# Tuning a minibinder against DegU, round by round

An arginine at the start of a helix marked this site on the transcriptional regulatory protein DegU, between a polar loop and a patch of leucines. A 65-residue minibinder faced it with two helices. All structures and binding outcomes here were computed, not measured, and may be mistaken.

Target: MTNVDTKPSNVEANALQGSLNILIADDHRLLGEAVANLLRAGAGFYVKTAETYDETVKAINSDTVFDIVLLDLKMPGMVGLDSVKAIVERSSPARVVLFTGQIDRHFLNSALDIGVRGLIPKTMPLQSLTSVIQLINSGQVFVPMQELNAAGESSAGTDAKLSEKELFVLRLAADGMTNKEIARDMGATEVTVKMHMRSICKKLGARNRAHAAIISRELALF

Starting binder: QLSREEKIEMIKSAIKIFKEEFKEFKKKIKEAIKSGDFEEIKYQKERFGEEIIYFFRFLKALKEM

Here is the predicted structure of the unmutated complex.
């Protein structure tokens, strides 16, 4: 254990599943520490923070092998896609995930093309971060549905956004309504509601209705 | 599940960070006003406003854990 004081190695974390080394690169000290504490408490992740591009690179070059890098775009030393690309390349095979408030769709598409594995909006409830990180670690590319409109076919979810009818069905399902109750509310059949749920699950990349409800909350779809 | 004591220590740490960020904010605002750097004034106000939001979101998350 001398070569891993309080940190599991990347190989050890992969073998144990759910035990991860995470770097949070964000210049908001309070947000960074808050997220670190929630991740440590929620899943026992090993978490380091960095507040600048240079600190991020230094952490990546350290003895810690990170599994996930949460990367803010607006911290000192960041200069657009070139900085993101450098971090993706330097931190390989870590999964780099954008952690940001607002993002241009062309920028997002370009970031995905260079190997970014997802986007976590800073508006997302902080208590949801552990679940989203575990999804990303499982190999999913995580992008909120609103951000997916121009992202292409290989993104998390689908190549099409939810229709207004599909959002309505999903909202009712997330509130705990049965298909029968939803059908009554819509003036539709249970078969129609099931077809909507199947389409919703396909579009969100959800395994089932319960997973779709979880994704809807994590992505703040309504 | 976090113990009550663990939550209290996290809150104390967050308050310490918030106080340090507020002191830095005041310093940077005074410097920006003195230099007439209105873009820096806008930036610092927005940045500190975000720290306030993050503080309360953290408290909410701790309540739910």
């Amino acid at each position: 254990m001398t070569n891993v004081d309080t940190k599991p190695s990347n190989v050890e974390a992969n073998a144990l599943q759910g035990s991860l080394n995470i770097l949070i690169a964000d210049d908001h000290r309070l947000l960074g520490e808050a997220v670190a504490n929630l991740l440590r408490a929620g899943a026992g992740f090993y978490v380091k923070t960095a507040e600048t591009y240079d600190e991020t690179v230094k952490a990546i070059n350290s003895d810690t092998v990170f599994d996930i890098v949460l990367l803010d775009l607006k911290m000192p030393g960041m200069v657009g896609l070139d900085s993101v690309k450098a971090i993706v390349e330097r931190s390989s095979p870590a999964r780099v995930v954008l952690f940001t408030g607002q993002i241009d769709r062309h920028f997002l598409n370009s970031a995905l093309d260079i190997g970014v594995r997802g986007l976590i909006p800073k508006t997302m409830p902080l208590q949801s971060l552990t679940s989203v990180i575990q999804l990303i670690n499982s190999g999913q590319v995580f992008v909120p549905m609103q951000e997916l409109n121009a992202a292409g076919e290989s993104s998390a979810g689908t190549d099409a956004k939810l229709s207004e009818k599909e959002l309505f069905v999903l909202r009712l399902a997330a509130d705990g309504m049965t298909n029968k109750e939803i059908a009554r509310d819509m003036g539709a059949t249970e078969v129609t509601v099931k077809m909507h749920m199947r389409s919703i699950c396909k579009k969100l990349g959800a395994r089932n209705r319960a997973h779709a409800a979880i994704i809807s909350r994590e992505l703040a779809l309504f | 599940q976090l113990s009550r004591e663990e939550k209290i220590e996290m809150i104390k740490s967050a308050i310490k960070i918030f106080k340090e960020e507020f002191k830095e904010f005041k310093k940077k605002i005074k410097e920006a006003i003195k230099s007439g750097d209105f873009e820096e004034i806008k930036y610092q106000k927005e940045r500190f406003g975000e720290e306030i939001i993050y503080f309360f979101r953290f408290l909410k998350a701790l309540k739910e854990m």

Each round introduced mutations into the template, meaning the best binder so far.

## Round 1: R57V and A61Y

R57V with A61Y was predicted to destabilize binding severely. Binder R57 had hydrogen-bonded to the backbone of target K122 and M124, which valine's side chain cannot do. Tyrosine added packing against target L126, but binder E21 lost its salt bridge to target R29. The template was retained.

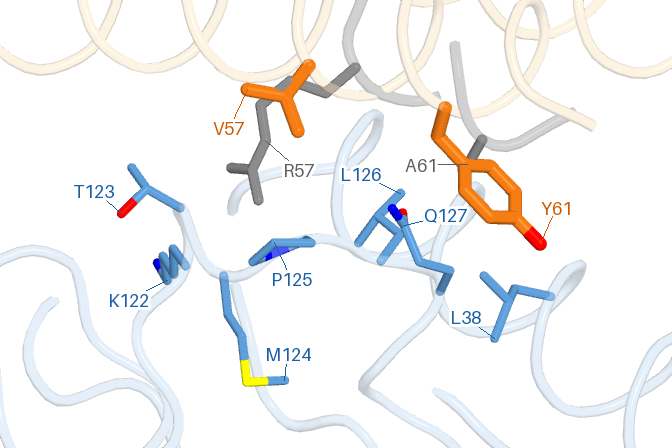
R57V and A61Y near target L38 and K122 through Q127, with old side chains gray, new ones orange and target residues blue. Here and below, any dashes link polar atoms that lie close in one sampled model; the discussion ignores those that don't recur across predictions.

## Round 2: A14G and E20N

Taken together, A14G and E20N appeared to disfavor modelled binding strongly and were dropped. Asparagine gave up a salt bridge to target R29. Glycine grazed target L30 as alanine had, but its flexibility may have loosened the first helix.

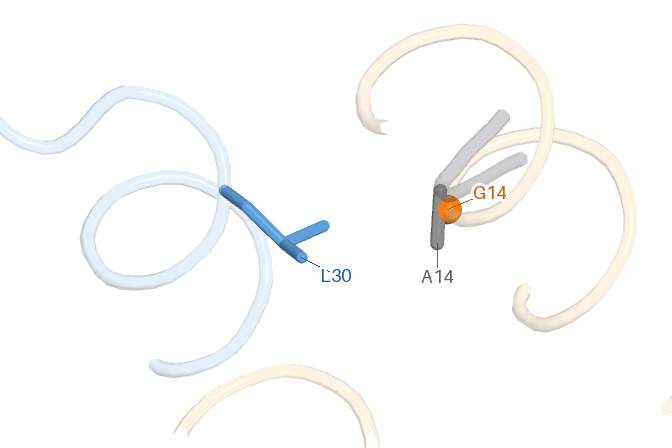
A14G beside target L30.

## Round 3: E21P and F58N

E21P and F58N made predicted binding much weaker and were rejected. The variant could not be placed reliably, leaving its contacts unknown. Proline probably strained the helix and removed a salt bridge to target R29, while polar asparagine seemed a poor substitute for a ring against target A34 and L38.

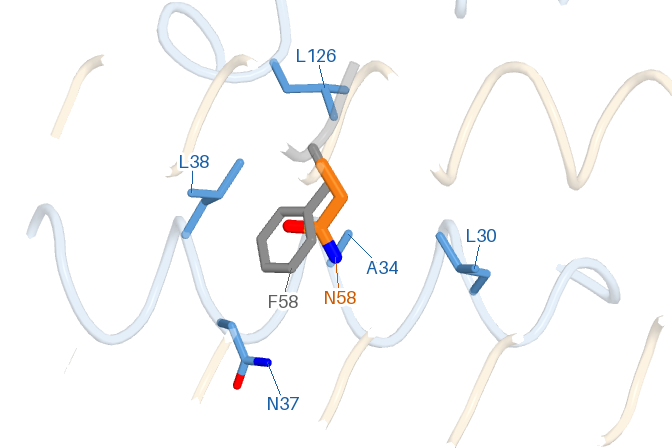
F58N superimposed on the earlier design's pose, near target A34, L38 and L126.

## Round 4: R47H

The R47H variant was predicted to bind better than the template and replaced it. Histidine traded a salt bridge with target D27 for a hydrogen bond and packing, keeping the bond to that residue's backbone. Its own backbone bonded to target H28, and binder Y43 bonded to target D27. The compact ring may have fitted this loop more closely.

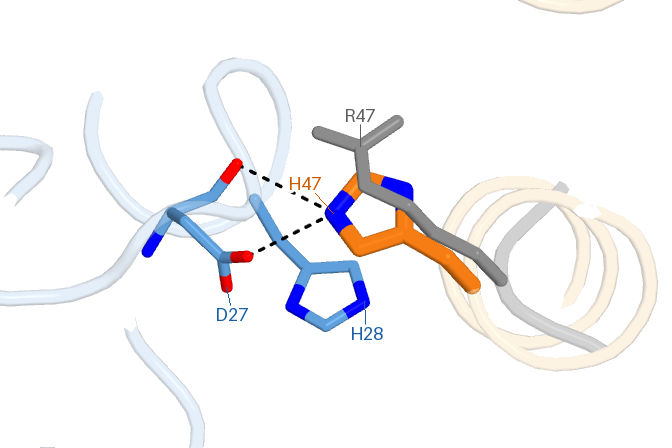
R47H beside target D27 and H28.

## Round 5: S13D

With S13D, predicted affinity was neither clearly raised nor lowered, so the template stood. Serine had skimmed target E33 and aspartate skimmed target N37, suggesting a peripheral position.

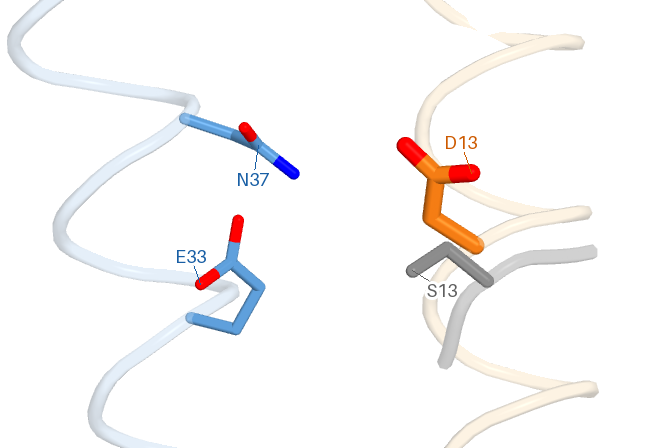
S13D near target E33 and N37.

## Round 6: Q1A and A61P

For Q1A with A61P, the computed call was greatly weakened binding, and neither was kept. The binder's first residue lost a faint contact with target G42. Proline packed against target P125, but binder R57 lost hydrogen bonds to the target's T123 and M124 backbone, perhaps because proline distorted the second helix.

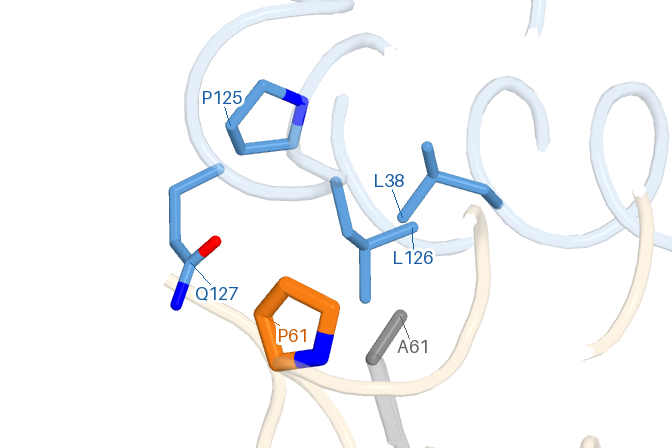
A61P near target L38, P125, L126 and Q127.

## Round 7: E6Q and E24K

E6Q with E24K was predicted to stabilize binding, and both entered the template. Neither glutamate had made a lasting target contact. Glutamine now brushed target A41, while lysine sat near target R29, a normally repulsive pairing. These contacts did not explain the gain.

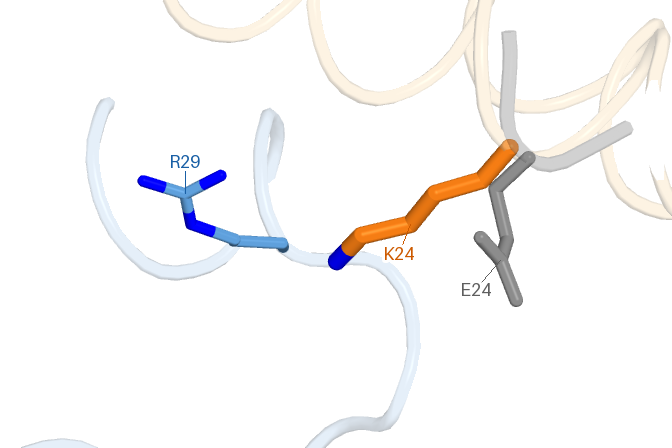
E24K near target R29.

## Round 8: E21S and F55G

As a pair, E21S and F55G appeared to disfavor modelled binding and were discarded. Serine lost the salt bridge and packing with target R29, and glycine left little of the contact that phenylalanine had made with target L30. Either loss could have been responsible.

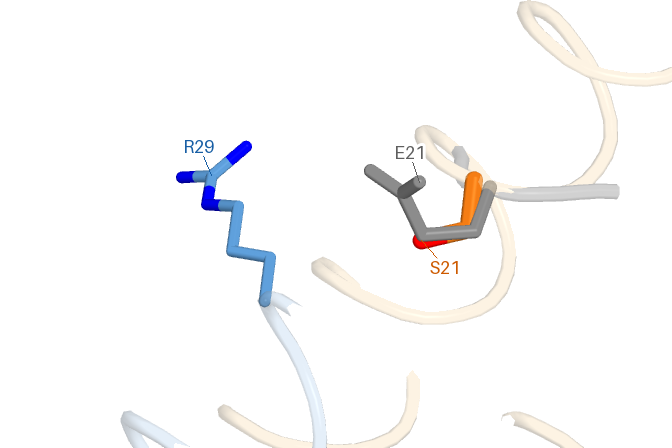
E21S beside target R29.

## Round 9: F18L and Y54F

F18L and Y54F made predicted binding stronger and were carried forward. Leucine preserved the packing against target L30. Binder Y54 had rested on target H28 and L31, whereas F54 lay among target L30, L31, A34 and L126. Shedding the hydroxyl may have let the ring settle into this nonpolar patch, although neither mutation was tested alone.

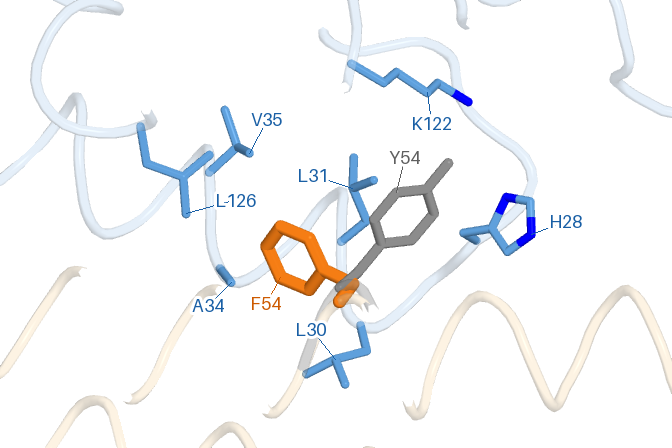
Y54F among target H28, L30, L31, A34 and L126.

## Round 10: K24Q and F54R

The variant with K24Q and F54R performed far worse in prediction than the template, which remained. Glutamine removed the like charge near target R29. Arginine hydrogen-bonded to target H28, but abandoned much of the nonpolar patch and approached the target's positive K122. Binder E21 also lost its salt bridge, possibly adding to the cost.

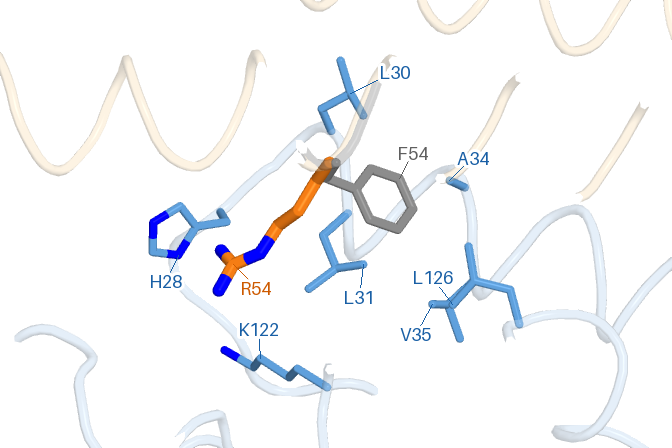
F54R near target H28, L31, K122 and L126.

## Round 11: E51T and F54Y

With E51T and F54Y, expected affinity stayed about level, and neither was adopted. Threonine lost the hydrogen bonds to the backbone of target R29, L30 and L31, while tyrosine returned to target H28 and L31. The contacts did not reveal why these changes were tolerated.

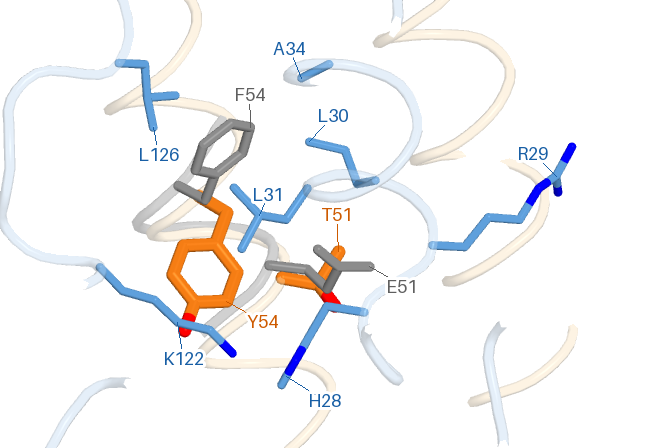
E51T and F54Y near target H28 through L31, A34 and L126.

## Round 12: R57E and F58I

For R57E with F58I, the computed call was weakened binding, so the template held. Glutamate could not donate arginine's hydrogen bonds to the backbone of target K122 and M124. Isoleucine reached target L30 but left target L38 and L126, and binder F54 also lost much of its nonpolar packing.

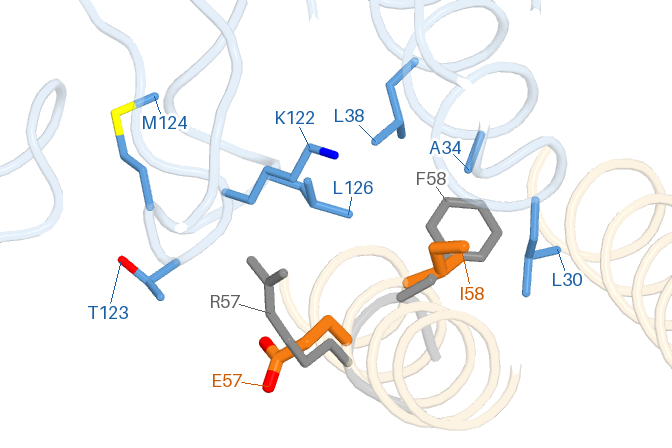
R57E and F58I near target L30, L38, K122, M124 and L126.

## Round 13: I17T and Y43H

I17T with Y43H was predicted to be neutral for binding and was not kept. Threonine still packed against target R29 and L30, and replaced packing against target E33 with a hydrogen bond. That may have offset the bond to target D27 lost with the tyrosine.

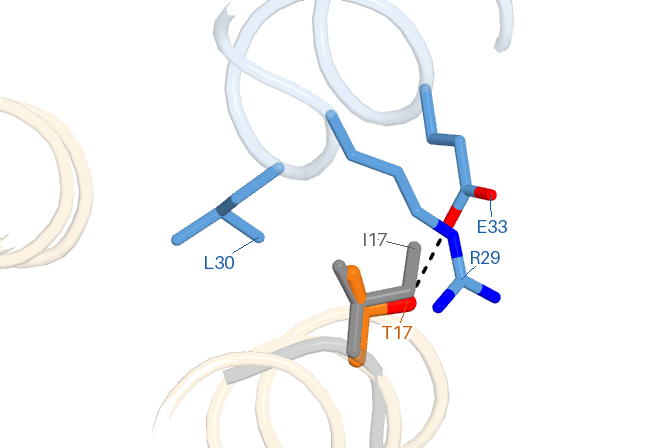
I17T beside target R29, L30 and E33.

## Round 14: S13E and E51Y

Together, S13E and E51Y appeared to disfavor modelled binding heavily and were rejected. Binder position 13 stayed peripheral. Tyrosine kept the bond to the backbone of target R29 but lost those to target L30 and L31. Binder Y43 and H47 also lost bonds to target D27. Since the smaller threonine had been tolerated at position 51, bulk was a plausible cause.

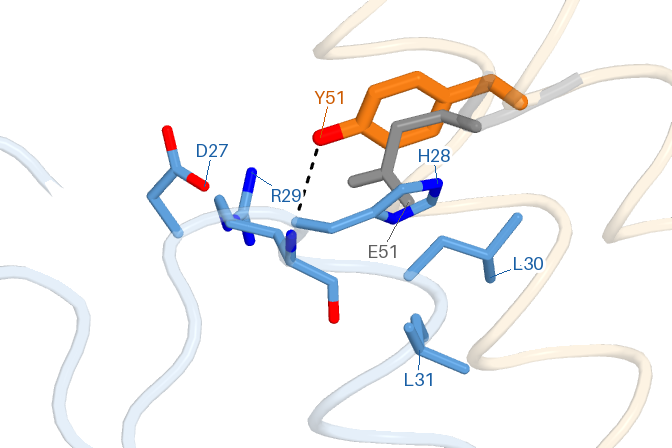
E51Y beside target D27 through L31.

## Round 15: E50D

E50D made essentially no difference to predicted binding, and the template stayed. The shorter acid still hydrogen-bonded to target H28 and packed against it.

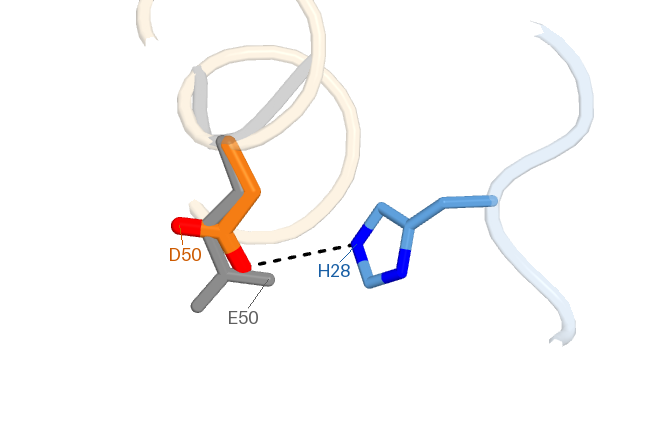
E50D beside target H28.

## The resulting binder

The best design came from round 9 and carried E6Q, F18L, E24K, R47H and Y54F. It was predicted to bind far better than the starting binder, with a confidently modelled interface.

Final binder: QLSREQKIEMIKSAIKILKEEFKKFKKKIKEAIKSGDFEEIKYQKEHFGEEIIFFFRFLKALKEM

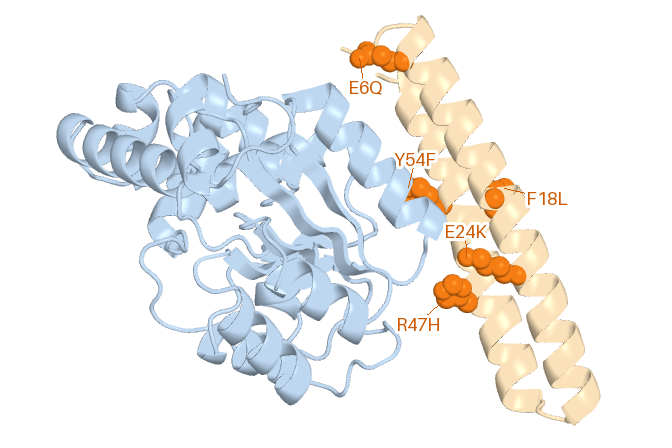
The final complex, with the target pale blue, the binder pale orange and the mutated side chains as orange spheres.

## What DegU wanted from a binder

The predictions favored nonpolar side chains over target L30, L31, A34, L38 and L126, supplied chiefly by binder L18, F54, F55 and F58. Around them, they favored binder H47 against target D27 and H28, either acid at binder position 50, binder glutamates 20 and 21 facing target R29, and binder R57 donating hydrogen bonds to the target backbone. Binder Q6 and K24 were favored together, for unclear reasons.

Binder position 51 accepted glutamate or, alongside Y54, threonine. The predictions disfavored variants with proline or glycine in the binder's helices, a bulky ring at 51, arginine at 54, or replacements for its E20, E21, R57 or F58. Those mutations all came in pairs, so their individual costs remained inferences.